# Side-chain changes in a minibinder against a bacterial bifunctional nuclease family protein

The target is a bacterial bifunctional nuclease family protein.

Target sequence: MIPVEVSGISISPPYQGYVVILKEKEGEQWLPIFIGATEAHTISLLLQGLKYVRPLTYDMFHNLLEASQAKVLRVEVTELKENTFYALVYLQTVDGEKKIDARPSDAIALALKTEAPVFVAPEVFTEAGMRGEIAQAEDLPSPPSEDRLAELNRKLNEAVEREAYEEAARLRDEIKELEQKAKDEPAPGKE

Starting binder sequence: QSEKEKLLDLIYRLAKEIRKVDDMEEFQKIFIEIRRAKREAEKYMDDDEVQEVYNLIQAAIIKQ

Folding the sequences together gives this model.
Amino acid sequence: MIPVEVSGISISPPYQGYVVILKEKEGEQWLPIFIGATEAHTISLLLQGLKYVRPLTYDMFHNLLEASQAKVLRVEVTELKENTFYALVYLQTVDGEKKIDARPSDAIALALKTEAPVFVAPEVFTEAGMRGEIAQAEDLPSPPSEDRLAELNRKLNEAVEREAYEEAARLRDEIKELEQKAKDEPAPGKE
Amino acid sequence: QSEKEKLLDLIYRLAKEIRKVDDMEEFQKIFIEIRRAKREAEKYMDDDEVQEVYNLIQAAIIKQ
Repeated sequence: MIPVEVSGISISPPYQGYVVILKEKEGEQWLPIFIGATEAHTISLLLQGLKYVRPLTYDMFHNLLEASQAKVLRVEVTELKENTFYALVYLQTVDGEKKIDARPSDAIALALKTEAPVFVAPEVFTEAGMRGEIAQAEDLPSPPSEDRLAELNRKLNEAVEREAYEEAARLRDEIKELEQKAKDEPAPGKE
Repeated sequence: QSEKEKLLDLIYRLAKEIRKVDDMEEFQKIFIEIRRAKREAEKYMDDDEVQEVYNLIQAAIIKQ
């Protein structure tokens, strides 16, 4: 098993699709795993350390594991079969070690949430890996316009007044994301 | 047409095709086909050709 890091999320050209990039820790290989917008958003939040007012599915999974005295030991992307990537979540439980079948996107999200190490089988790198530098993705986002932030804050206030708390949570997250992008300096050469 | 040329033609054709795909499962299938063709073609390529094909594939799967 080859140790990897979750390097980031990039836009994939078709369908407004997304790709999560798993980069070999001690080498030049990387693995693109193509995922949907919902899964990409979740992974992006976890990479940024952003939290919602209400627990998301992966927060609840983590809470259920803690309540059950189970610990995520590691995540592995184990095989590519019929063009589908397979992953396992390894748990330490009171009854010993268990393996849980998962989509790679879900396993990666759980690994990020629990700070568990991520691995890729060598055979998966042989079949689907890329070797070389990742070209710089689209430029880091410009600071959000003041008009856009003002609009979002107005919508947030209206959602709170209506007691539309799920909408308010989404709006708070969008505002936080835009404010975070406005504060971030580009990494040198980054990516 | 040599084996190298057949494999490169396949890679370039698939790289164009993948950009028109509107289904994620089909996108991933074609990407795996490109990877397999690239792996076989590398036996016949020099370093510059390998880099050129790498850049082609990366541009097809990641927006730049």

All structures and binding effects described here are computed, and none is measured.

## Step 1: F31->Y and I32->L

In binder helix 2, F31 rests against target P32, F34, A128 and M130, and I32 against target L80 and A128. With F31->Y and I32->L, the binder is predicted to bind more readily, and this variant becomes the parent sequence.

Y31 keeps most of the ring's contacts and adds a hydrogen bond to the target A128 backbone, while L32 also reaches target N83. The new hydroxyl may anchor the ring, but neither change is tested alone.

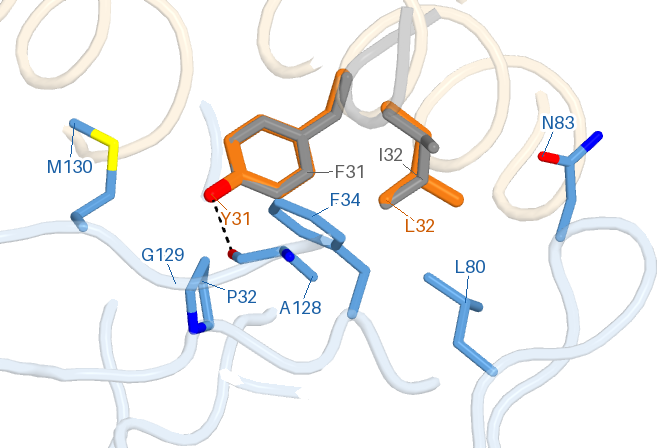
F31->Y and I32->L near target P32, F34, L80, N83 and A128, with old side chains gray, new ones orange and target residues blue. Each close-up shows one of several predicted models, with close polar atoms joined by dashes; the text goes by what most predictions agree on, which may be fewer bonds.

## Step 2: D22->S

Binder loop residue D22 has no consistent target contact. D22->S leaves predicted binding about level with the parent sequence and is not kept. The serine only grazes target Y15, probably too lightly to matter.

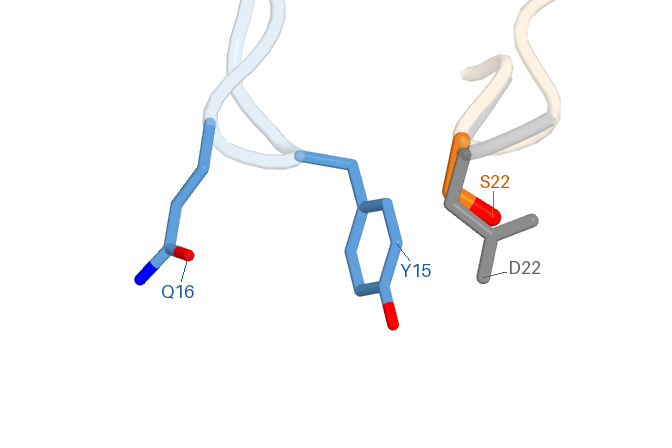
D22->S near target Y15 and Q16.

## Step 3: R39->K and Q64->I

R39, in binder helix 2, forms a salt bridge with target E127, and the binder's terminal Q64 brushes target A135. If the binder acquires R39->K and Q64->I, the complex is expected to be less stable, so both are dropped.

K39 loses the bridge and only skims target T126, while I64 remains marginal. Lysine keeps the charge but may lack the reach and geometry of arginine's guanidinium group, although the change at position 64 could also contribute.

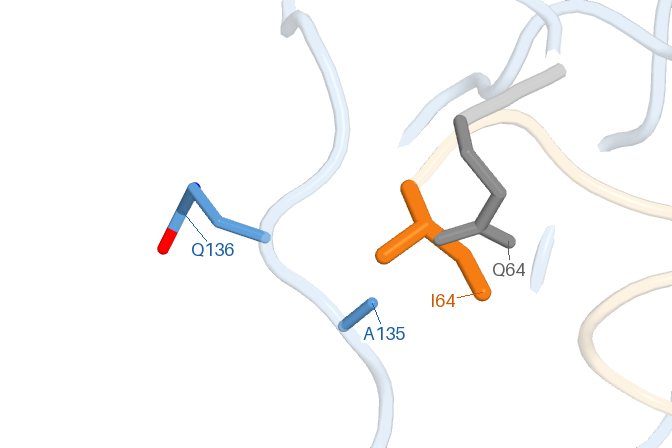
Q64->I near target A135 and Q136.

## Step 4: R36->Y and R39->L

In binder helix 2, R36 lightly contacts target N83 and R39 pairs with target E127. With R36->Y and R39->L, modelled binding is far looser than for the parent sequence, which stays in place.

The variant cannot be placed reliably on the target, so its contacts are unknown. Leucine cannot form the salt bridge, a plausible cost consistent with step 3, but the tyrosine may share the blame.

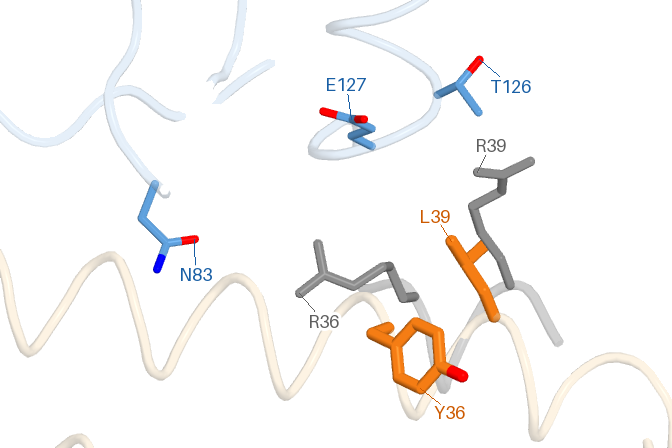
R36->Y and R39->L with target N83, T126 and E127.

## Step 5: Q28->E

Q28, in binder helix 2, lies against target F34 and F85 and hydrogen-bonds to the target N83 backbone. Q28->E gives a worse predicted binder and is discarded.

E28 retains both aromatic contacts but loses the hydrogen bond. The likely reason is that glutamine's amide can donate a hydrogen to a backbone carbonyl, whereas the similarly sized carboxylate cannot.

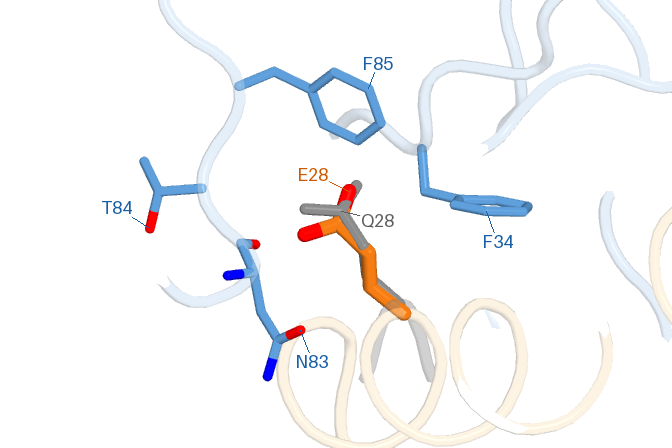
Q28->E near target F34, N83, T84 and F85.

## Step 6: R19->L and M24->Y

R19, in binder helix 1, grazes target P13 and P14, while M24, in helix 2, sits against target F34 and I35. Carrying R19->L and M24->Y, the binder is predicted to bind much as before, and neither change is retained.

L19 settles against target P14 and Y24 extends to target G36. Binder Q28 and R36 gain hydrogen bonds to the target F34 backbone and N83, respectively. These added contacts do not explain the flat result.

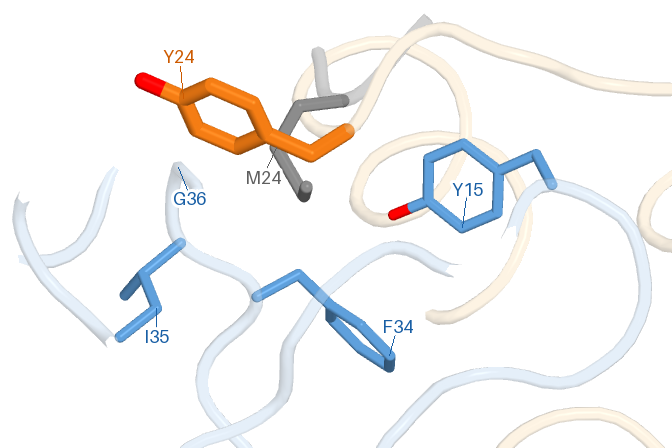
M24->Y near target F34, I35 and G36, with the old binder laid onto the new pose.

## Step 7: I61->L

I61, in binder helix 3, fits against target W30, P32 and F34 and makes a backbone hydrogen bond to target S12. I61->L sends predicted binding sharply down, and the parent sequence stands.

L61 loses both P32 and the S12 bond, and binder K63 loses its packing against target I11. Since the two side chains are equal in size, shape is the probable cause: isoleucine's β-branch may fit this surface while positioning the binder's tail.

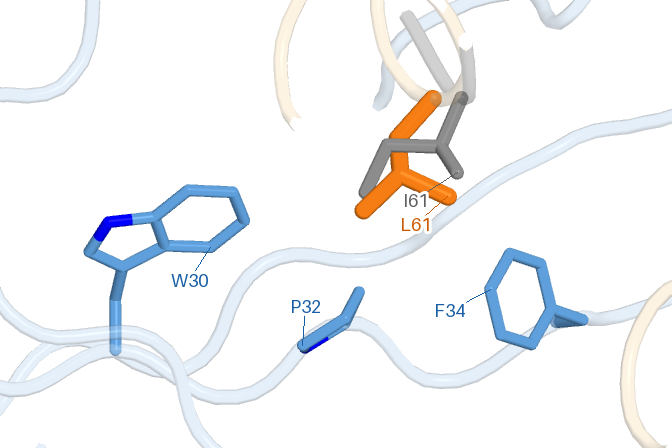
I61->L near target W30, P32 and F34, with the old binder laid onto the new pose.

## Step 8: M24->A and Y54->R

Binder M24 contacts target F34 and I35. Y54, in binder helix 3, lies along target W30 and M130 through E133, hydrogen-bonding to W30 and the G132 and E133 backbones. With M24->A and Y54->R, the computed complex is less stable, and the pair is set aside.

R54 retains only target R131. A24 loses target F34 but gains a backbone hydrogen bond to target Y15. Reduced packing at both sites probably outweighs the gains, though their shares cannot be separated.

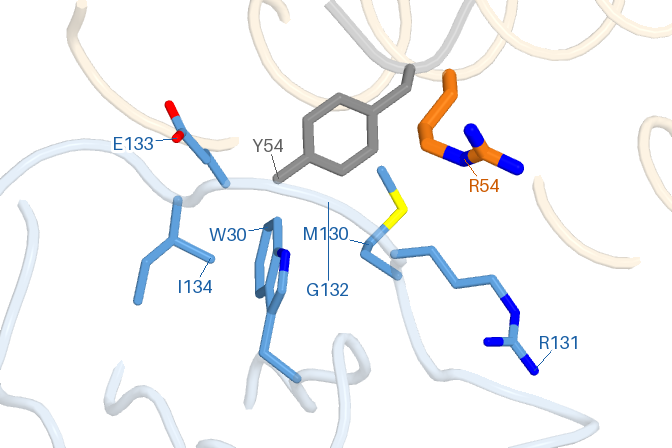
Y54->R near target W30 and M130 through I134.

## Step 9: M24->H

Binder M24, beside target F34 and I35, now changes alone. M24->H is predicted to bind more tightly than the parent sequence and is carried forward.

H24 keeps both contacts and adds target G36. Binder Q28 gains a hydrogen bond to the target F34 backbone, and binder K29 meets target N83. Tyrosine also reaches G36 and permits the Q28 bond in step 6, so these features are an incomplete explanation. The smaller ring may fit better, or R19->L may mask a benefit in that step.

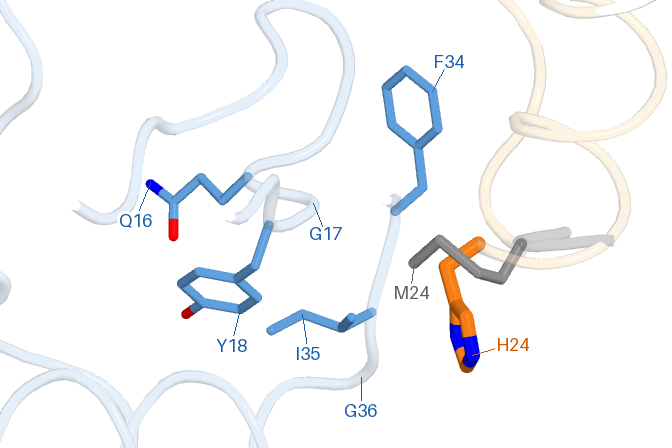
M24->H near target G17, F34, I35 and G36.

## Step 10: K63->G

K63, in the binder's tail, lies against target I11, and their backbones share a hydrogen bond. K63->G yields a weaker predicted binder and is not adopted.

G63 loses both interactions and merely brushes target P13. Glycine could form the same backbone bond, so its flexibility and missing side chain probably let the tail slip off the target strand.

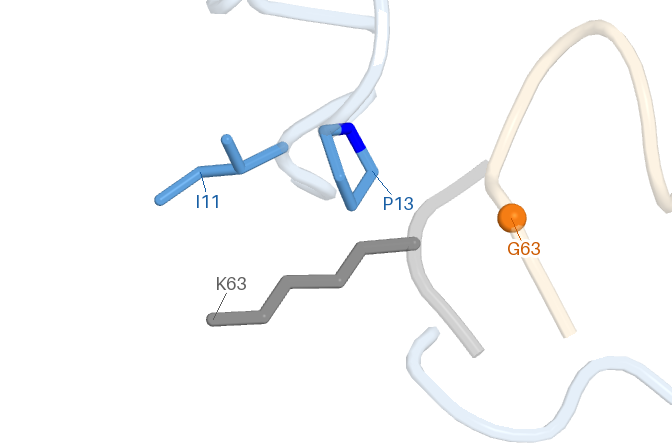
K63->G near target I11 and P13.

## Step 11: F27->K and Q58->A

F27, in binder helix 2, contacts target S12 and F34. Q58, in binder helix 3, touches target W30 and hydrogen-bonds to the target E133 backbone. With F27->K and Q58->A, the binder is expected to bind more readily, and both enter the parent sequence.

K27 stays against F34 and hydrogen-bonds to target S12 and the P13 backbone, while A58 keeps the W30 contact. Binder R19 now engages target P13, and binder D22 engages target P14 and Y15. Lysine's nonpolar stem and charged tip may suit this mixed surface, but the alanine could also contribute.

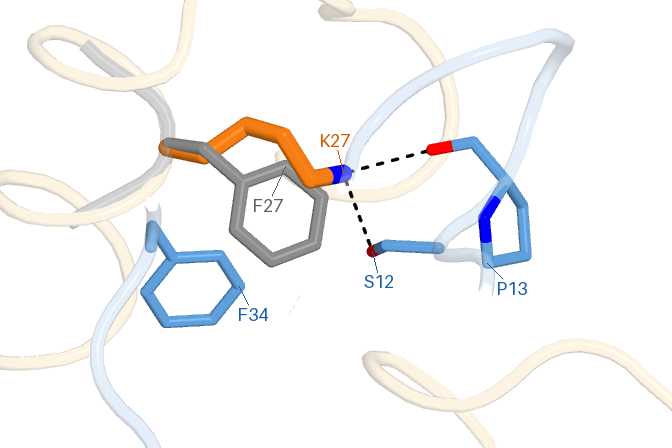
F27->K near target S12, P13 and F34, with the old binder laid onto the new pose.

## Step 12: K20->M and L32->S

K20, in binder helix 1, skims target P14, and binder L32 nestles among target L80, N83 and A128. K20->M and L32->S put predicted binding far below that of the parent sequence, and both are rejected.

No dependable bound arrangement emerges. Isoleucine and leucine both support an interface at position 32, so a small polar serine plausibly leaves this largely nonpolar patch unfilled. An effect of M20 cannot be excluded.

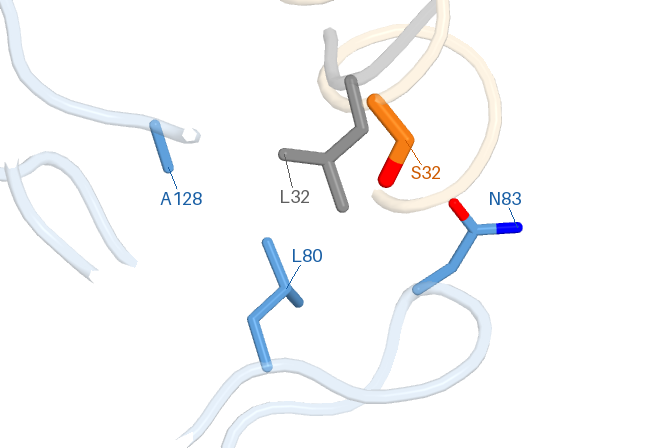
L32->S near target L80, N83 and A128, with the variant laid onto the earlier design's pose.

## Step 13: A15->N

A15, in binder helix 1, makes no lasting target contact. Once the binder acquires A15->N, the modelled complex is less stable, so alanine stays.

N15 has no steady partner either, yet binder R19 and D22 lose their hold on target P13 through Y15, while other contacts appear elsewhere. The larger polar side chain may disturb the binder's own packing and shift its loop.

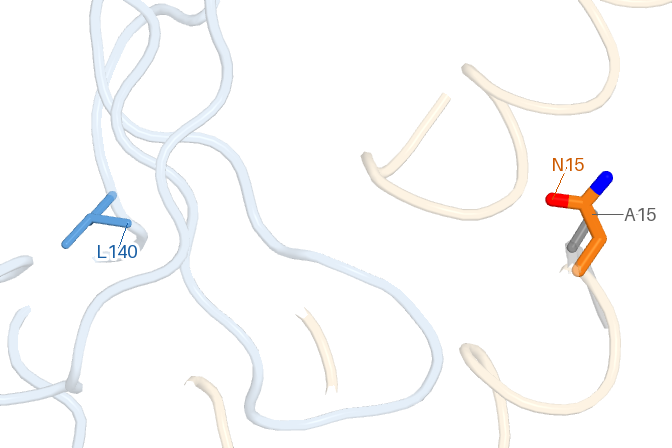
A15->N with target L140.

## Step 14: Q1->L and R13->I

Neither the binder's N-terminal Q1 nor its helix 1 residue R13 contacts the target consistently. With Q1->L and R13->I, predicted binding is essentially indistinguishable from that of the parent sequence, which is retained. Both new residues also lack steady contacts, which probably explains the result.

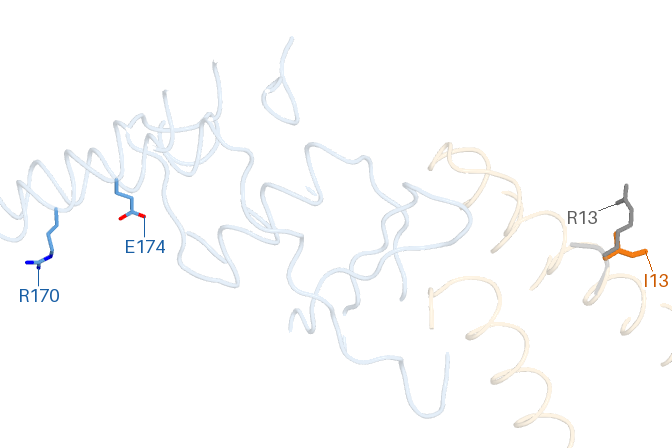
R13->I with target R170 and E174.

## Step 15: Q64->S

The binder's C-terminal Q64 now rests against target Q136. Q64->S brings no appreciable change in predicted binding and is not kept. S64 only grazes target A137, and binder Y12 picks up target P143. The terminal side chain appears to contribute little.

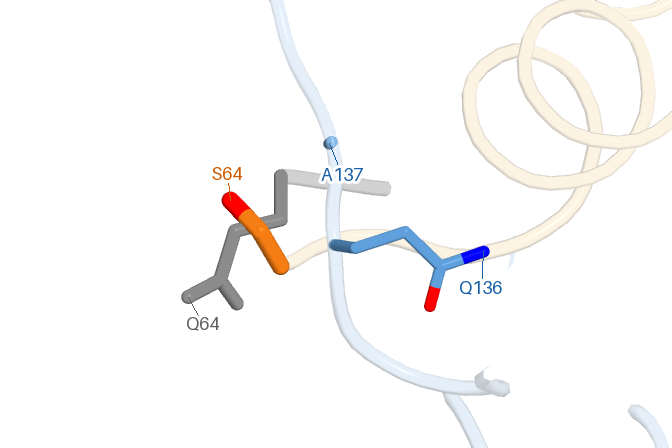
Q64->S near target Q136 and A137.

## Final design

The best design comes from step 11 and carries M24->H, F27->K, F31->Y, I32->L and Q58->A. Its interface is modelled with confidence, and it is predicted to bind far better than the starting design.

Final binder sequence: QSEKEKLLDLIYRLAKEIRKVDDHEEKQKIYLEIRRAKREAEKYMDDDEVQEVYNLIAAAIIKQ

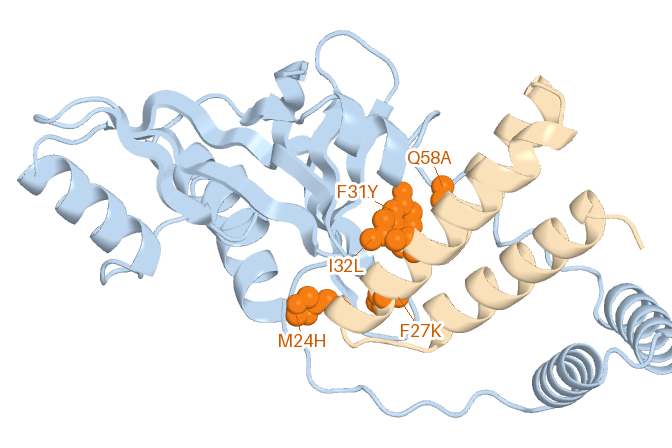
The final complex, with the target pale blue, the binder pale orange and side chains that differ from the start as orange spheres.

## What this target wants from a binder

The predictions favor close nonpolar packing over target W30, P32 and F34, supplied by isoleucine at binder position 61 and an aromatic ring at 31. A bulky aliphatic residue at binder position 32 covers target L80 and A128, and binder Y54 covers target M130 and R131.

Around this core, they favor polar groups with specific partners. On the binder, these are Q28 for the target F34 and N83 backbones, K27 for target S12 and P13, the Y31 hydroxyl for target A128, and R39 for target E127. Binder H24 suits target F34 through G36, and binder K63 holds the tail along target I11. Single changes support the choices at 24, 28, 61 and 63, while the others rest on paired changes.

The predictions argue against leucine at binder position 61, glutamate at 28, glycine at 63 and asparagine at 15. Less certainly, they also disfavor serine at 32, arginine at 54 and the loss of arginine at 39.